# Sequence changes in a minibinder against a COQ10 START domain protein

The target was Coenzyme Q-binding protein COQ10 START domain-containing protein.

Target sequence: MSTVQESIEVEVPLSTAYNQWTQFEDFPRFMEGVEQVTQVDERHNHWRTKVAGVTREFDTEIVDQLPDHKIAWRTLGGEVRQMGVVTFEPLDEARTQVRLAIDFEPDGVAEKAADAMGLVDRRVKGDLKRFKSFVEERGVAEGGWRGRITPGS

Starting binder sequence: HPPTLLEQAEGYLDRMMALIRQMDPDDPEEERDEIFREVERLRRENRAIIERAEDTPEIREVRRENRILYFMAWVINSGFGAPDEDSQ

A model of the two together, with the target as the first chain:
Amino acid sequence: MSTVQESIEVEVPLSTAYNQWTQFEDFPRFMEGVEQVTQVDERHNHWRTKVAGVTREFDTEIVDQLPDHKIAWRTLGGEVRQMGVVTFEPLDEARTQVRLAIDFEPDGVAEKAADAMGLVDRRVKGDLKRFKSFVEERGVAEGGWRGRITPGS
Amino acid sequence: HPPTLLEQAEGYLDRMMALIRQMDPDDPEEERDEIFREVERLRRENRAIIERAEDTPEIREVRRENRILYFMAWVINSGFGAPDEDSQ
């Protein structure tokens, strides 16, 4: 896999970590540059991002979701697309291993772009740390979506 | 000799990459935003050059790299997002 892969241990139970991640409308609270996320339906979210005064909007689709195990999504539209998978594994009753893998299309990062991948990796790890802080300070995710979404259905 | 459109476009990519290397995702937002604004400016200027150039495999590769570098700068700055090229 020619992508960013990062992991972090969070000090909350498995269902707490999973449930918080399903609350995409909370992402602006721990991700810088994300202004708003609106759930359009059970598979689709609309994102508004703003970086240095530049606003970009895009949609995502949940393509795989298994409660307490994983969430996979992809961005829709645009020539450069992001695909992500987050997985959750219990370490014990109070701790969860969160793993995030992100892939980009088209594959094949240009040779000149290769140095940027290390910075992208660091940013992704930083976002996981902010997720960790956010979920650990709350202790309990609000709402949470527990349904299952199967790819291709 | 004056640079060709391809050479100009390749120069823009080099400048964008140099700026991206200066980005530090752990820096304060203002410092990250300052660098990103310059990357955005270079990307837009380069897109105009690329649109004027003859459609060759080399220009198509530069166009792809221009898009990828901008996208990566966005991710480094914001952590998540896929800019919609159609909204420009």
């Amino acid at each position: 896999m020619s992508t960013v892969q990062e992991s972090i241990e969070v000090e909350v139970p498995l269902s707490t970590a999973y449930n918080q991640w399903t609350q995409f409308e909370d992402f602006p609270r721990f991700m810088e540059g994300v202004e708003q996320v609106t759930q359009v339906d059970e598979r689709h979210n609309h994102w508004r991002t703003k970086v240095a005064g530049v606003t970009r909007e895009f949609d995502t689709e949940i393509v795989d979701q298994l409660p307490d195990h994983k969430i996979a999504w992809r961005t829709l539209g645009g020539e450069v697309r992001q695909m992500g998978v987050v997985t959750f594994e219990p370490l014990d009753e109070a701790r969860t291993q969160v793993r995030l893998a992100i892939d980009f299309e088209p594959d094949g990062v240009a040779e000149k772009a290769a140095d940027a991948m290390g910075l992208v990796d660091r940013r992704v790890k930083g976002d996981l740390k902010r997720f960790k802080s956010f979920v650990e300070e709350r202790g309990v995710a609000e709402g949470g979506w527990r349904g299952r979404i199967t790819p291709g259905s | 000799h004056p640079p060709t459109l391809l050479e100009q476009a390749e120069g823009y990519l080099d400048r964008m990459m140099a700026l991206i290397r200066q980005m530090d995702p752990d820096d304060p937002e203002e410092e990250r935003d300052e660098i990103f604004r310059e990357v955005e400016r270079l990307r837009r200027e380069n897109r105009a050059i690329i649109e004027r150039a003859e459609d060759t495999p080399e220009i198509r590769e530069v166009r792809r790299e221009n898009r990828i570098l901008y996208f990566m700068a966005w991710v480094i700055n914001s952590g998540f997002g896929a800019p919609d090229e159609d909204s420009q």

All structures and binding effects described here were computed, not measured.

## R21F and Q88M

Changing the binder from R to F at position 21 and Q to M at position 88 lowered predicted affinity. In helix 1, F21 rested against target D115 and A116 but could not keep arginine's salt bridge to D115. M88 gave up a hydrogen bond to target R56. Either polar loss may have mattered.

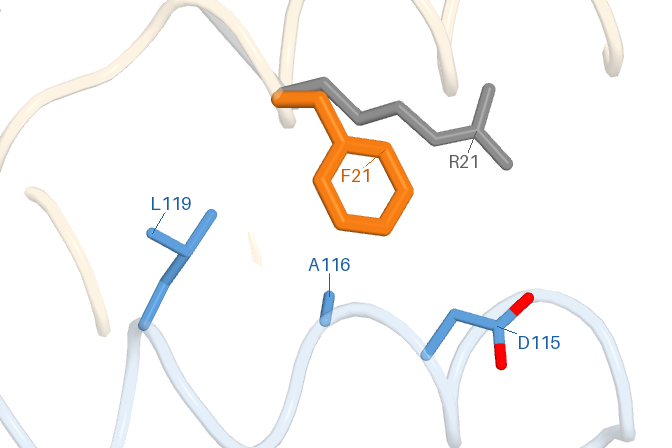
R to F at position 21, with the old side chain gray, the new one orange and target D115, A116 and L119 blue. Only one of the repeated predictions is pictured each time, with dashes for its possible hydrogen bonds; some don't hold up in repeat predictions, and the text doesn't count them.

## E40R and F80Y

The variant with E to R at position 40 and F to Y at position 80 ranked lower than the parent sequence. Charge reversal in helix 2 removed a salt bridge to target R56. Loop residue Y80 hydrogen-bonded to target D127 but left target W47, W73 and Q82, possibly a poor exchange.

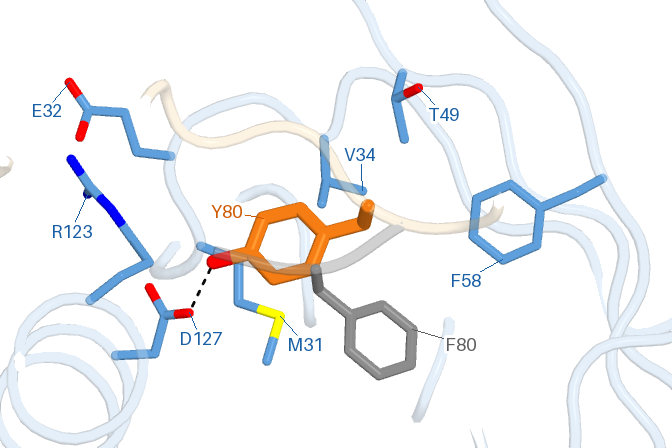
F to Y at position 80, with target M31, V34, F58 and D127.

## I20Y and I76D

With I to Y at position 20 and I to D at position 76, the modelled interaction got weaker. The isoleucines had covered target A116, L119 and V120, a nonpolar patch probably ill suited to aspartate. The binder adopted a different pose, with Y20 hydrogen-bonded to target D64 and K70, and D76 paired with that same lysine.

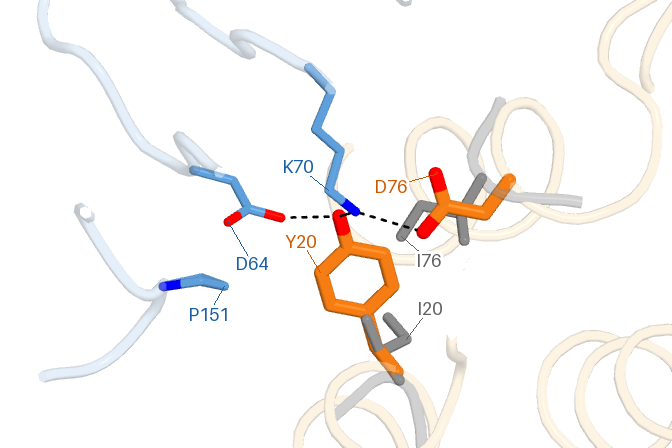
I to Y at position 20 and I to D at position 76 near target D64, K70 and P151, with the old binder overlaid on the new pose.

## I76G and G79P

Predicted affinity fell with I to G at position 76 and G to P at position 79. Glycine left helix 3 only grazing target L119, V120 and R123. A new backbone hydrogen bond from P79 to target Q82 apparently did not compensate for the missing hydrophobic side chain.

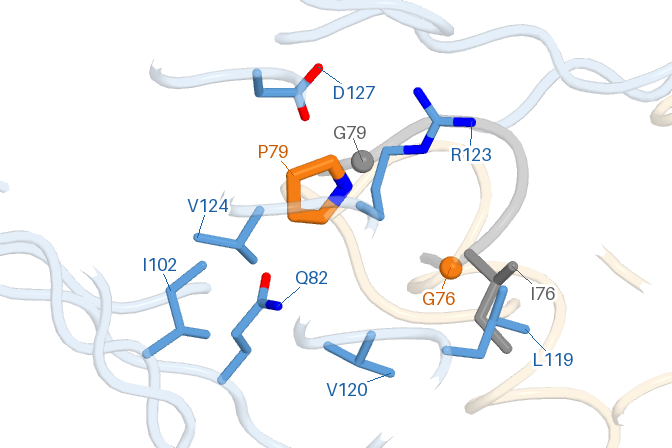
I to G at position 76 and G to P at position 79, with target Q82, L119, V120 and R123.

## P25K and F71M

Combining P to K at position 25 with F to M at position 71 was far inferior by the score. K25 lost proline's contact with target R122 and brought a positive charge near target R130. M71 still met target V80 and F104, though without an aromatic ring. Repulsion or poorer packing could have been responsible.

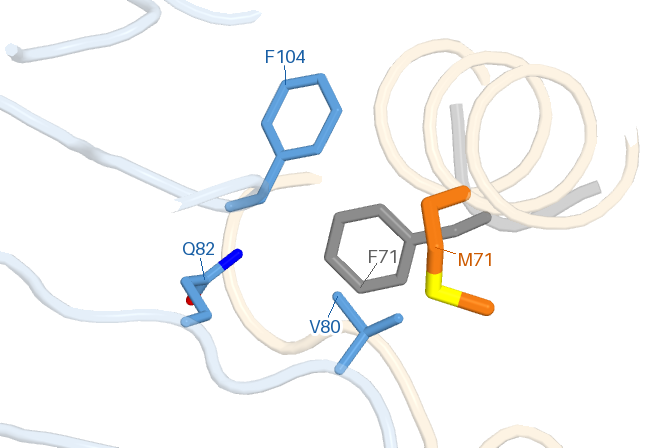
F to M at position 71, with target V80, Q82 and F104.

## N77V and F80W

Changing N to V at position 77 and F to W at position 80 weakened the modelled interaction. V77 preserved the contact with target V51 and the backbone hydrogen bond to target R123. The larger W80 exchanged the target's aromatic W47, F58 and W73 for L100 and I102, although its own effect was not isolated.

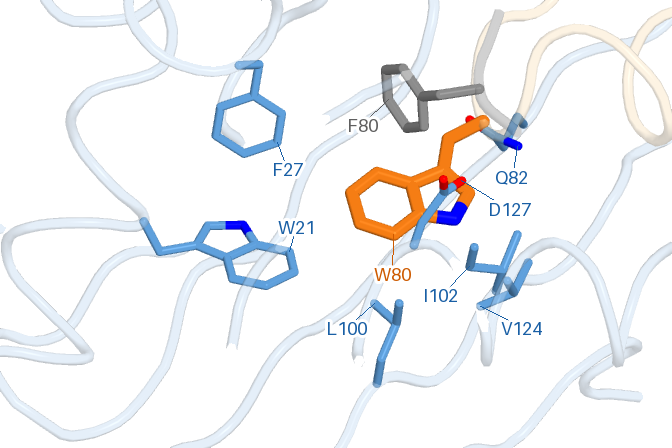
F to W at position 80, with target Q82, L100 and I102.

## R67H and I76R

The variant carrying R to H at position 67 and I to R at position 76 ranked far lower. It could not be placed reliably on the target, so its contacts were unknown. In the parent sequence, R67 formed a salt bridge with target E79 and I76 lay against target L119 and V120, roles that the replacements would probably fill poorly.

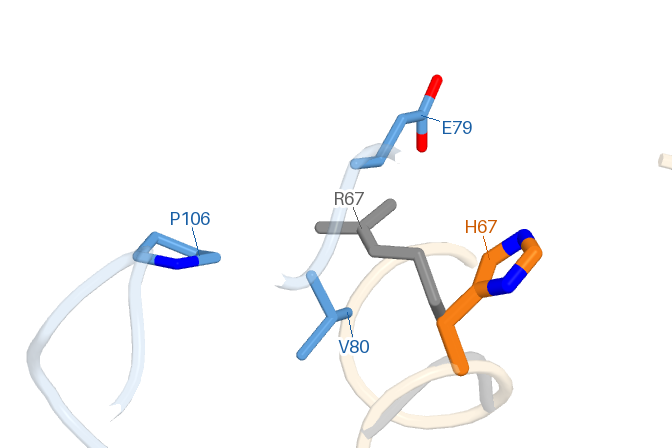
R to H at position 67, overlaid on the earlier design's pose, with target E79, V80 and P106.

## N77Y and A82M

With N to Y at position 77 and A to M at position 82, predicted affinity fell. Y77 kept asparagine's contacts and also reached target A52, while position 82 switched from target T75 to V80. Binder F80 lost target W73, suggesting that the added bulk disturbed the loop.

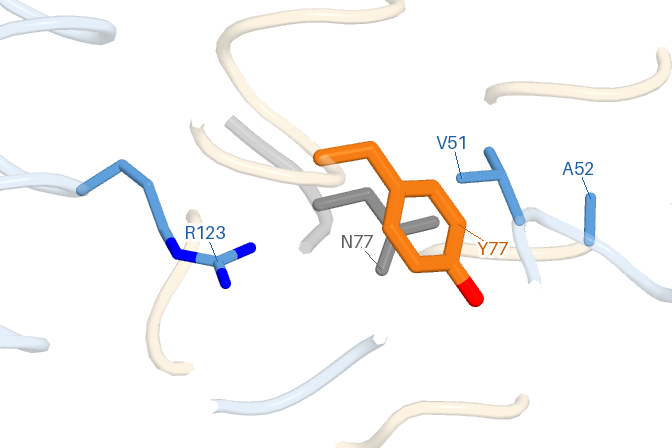
N to Y at position 77, with target V51, A52 and R123.

## R32T and I76M

The modelled interaction got much weaker with R to T at position 32 and I to M at position 76. T32 lost the salt bridge to target E32, although it also removed a like charge near target R123. M76 retained isoleucine's contacts. The lost bridge was a plausible cause, but a cost from the more flexible methionine could not be excluded.

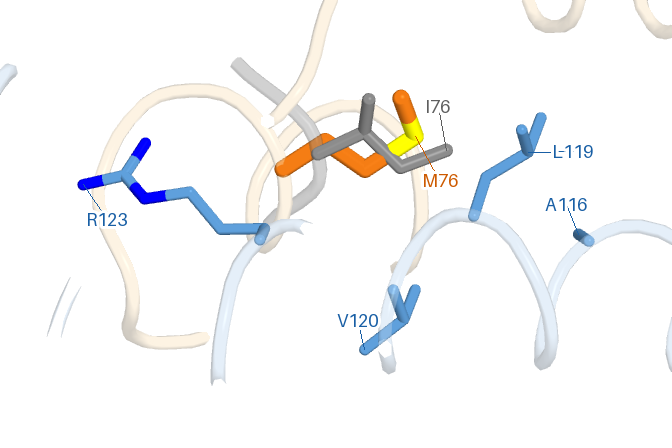
I to M at position 76, with target L119, V120 and R123.

## M72V and F80W

Changing M to V at position 72 and F to W at position 80 left predicted affinity about level, and the parent sequence was kept. The shorter V72 held target A113 but lost A116, M117 and V120. W80 touched target M31, W73, L100 and I102, and binder G81 gained a backbone hydrogen bond to target Q82. Gains and losses may have cancelled.

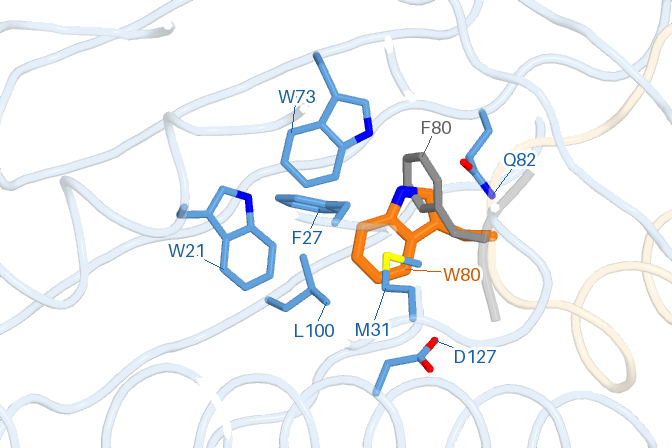
F to W at position 80, with target M31, W73, Q82 and L100.

## D24R and F80L

The variant with D to R at position 24 and F to L at position 80 ranked higher and became the parent sequence. R24 replaced a salt bridge to target R122 with a seemingly unfavorable pairing of like charges. L80 kept only target W47 and F58, while binder A82 gained contact with target R56. Leucine may have seated the loop better, though the contacts alone did not explain the gain.

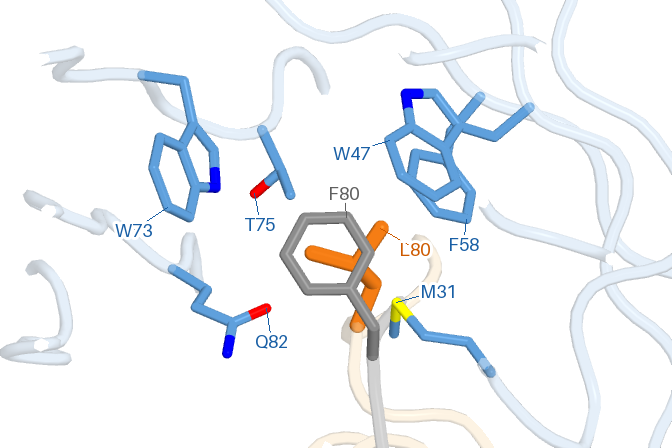
F to L at position 80, with target M31, W47, F58 and W73.

## R37W and G81Y

Predicted affinity fell sharply with R to W at position 37 and G to Y at position 81. W37 lay against target A52 and V54. Y81 reached target F58 but lost glycine's backbone hydrogen bond to target Q82, and binder E61 and E65 lost their salt bridges to target K112. The large rings may have displaced helix 3.

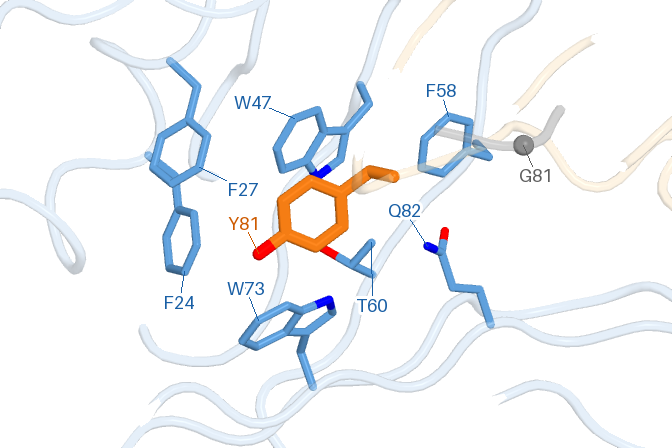
G to Y at position 81 near target W47, F58 and Q82, with the old binder overlaid on the new pose.

## S78V and L80F

Together, S to V at position 78 and L to F at position 80 were far inferior by the score. Position 78 shifted from target G33 to T49, and F80 gained target W73 and Q82 at the expense of F58. Binder E61 also lost its salt bridge to target K112. Either bulkier residue could have altered the fit.

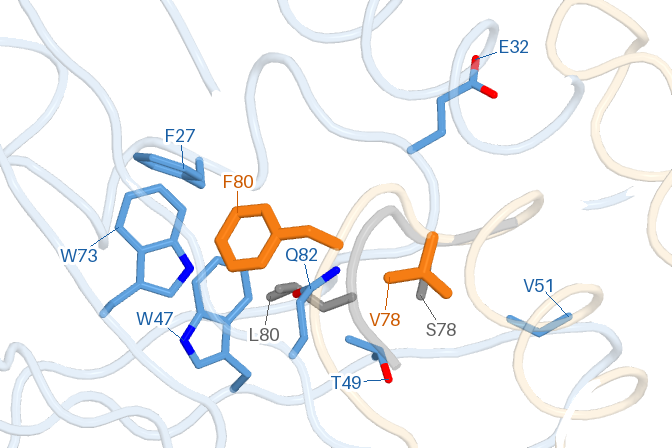
S to V at position 78 and L to F at position 80, with target W47, T49, W73 and Q82.

## M23I and R24D

With M to I at position 23 and R to D at position 24, predicted affinity rose, and both changes were carried forward. D24 restored the salt bridge to target R122, whereas I23, like methionine, only brushed target L119. Binder I76 regained its backbone hydrogen bond to target R123. Replacing repulsion with attraction was the likeliest explanation, although neither change was tested alone.

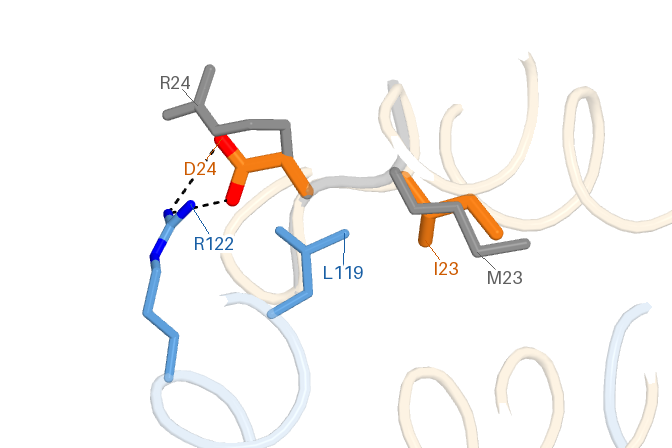
M to I at position 23 and R to D at position 24, with target L119 and R122.

## R44E and L80F

Changing R to E at position 44 and L to F at position 80 made the modelled interaction much weaker. Position 44, in helix 2, had no stable target contact before or after. F80 met target M31 and I102 instead of W47 and F58, and binder D33 lost its hydrogen bond to the backbone of target A52. Either change could have contributed.

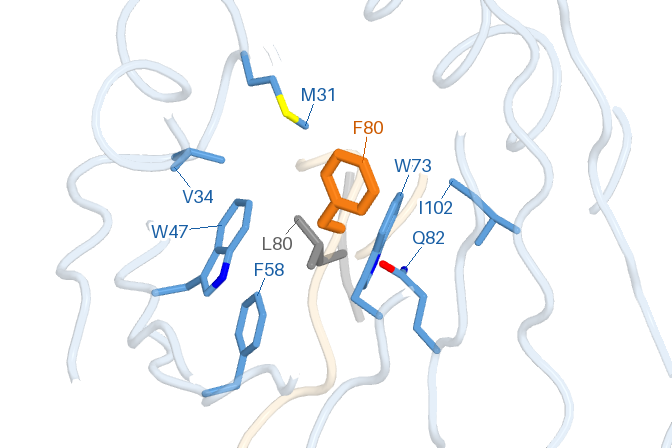
L to F at position 80, with target M31, W47, F58 and I102.

## R44E and P57A

The variant with R to E at position 44 and P to A at position 57 ranked far lower. Neither position steadily touched the target, so direct contacts did not explain the result. Binder E61 and I68 lost target K112 while binder D14 gained it, suggesting an indirect shift. Both variants containing E44 fared poorly, which cast suspicion on that change without isolating it.

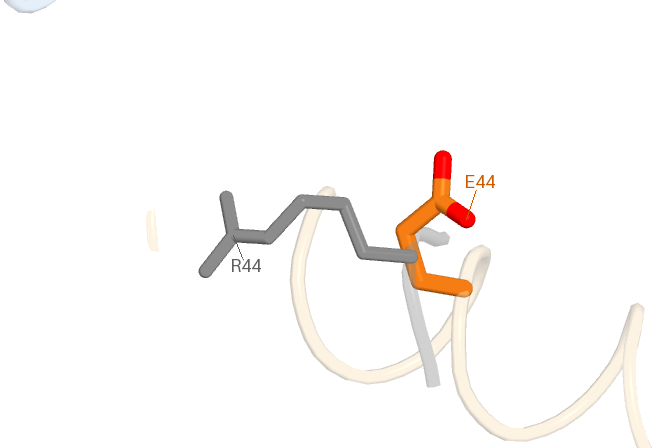
R to E at position 44, with no target residue close enough to draw.

## Final design

The best design combined M to I at position 23 with F to L at position 80, position 24 having returned to aspartate. It ranked far higher than the start, and its interface was predicted with confidence.

Final binder sequence: HPPTLLEQAEGYLDRMMALIRQIDPDDPEEERDEIFREVERLRRENRAIIERAEDTPEIREVRRENRILYFMAWVINSGLGAPDEDSQ

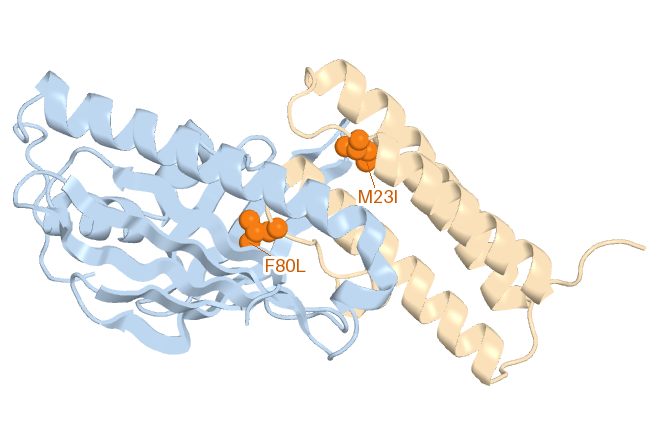
The final complex, with the target pale blue, the binder pale orange and side chains that differ from the start as orange spheres.

The predictions favored a hydrophobic face on binder helix 3: F71 against target V80 and F104, M72 against target A113 and M117, W74 along target T49, V51, V54 and R56, and I76 against target L119 and V120. In the following loop, the highest-ranked designs placed leucine at position 80 against target W47 and F58, flanked by glycines. Around this core, the predictions favored complementary charges, pairing binder R21, R32 and R67 with target D115, E32 and E79, respectively, binder D24 and D26 with target R122, and binder E61 with target K112.

Because changes came in pairs, the evidence on what to avoid was tentative. The predictions generally disfavored breaking those salt bridges, replacing I76, reversing the charge at position 44, returning to phenylalanine at position 80, and adding bulk to its neighbors.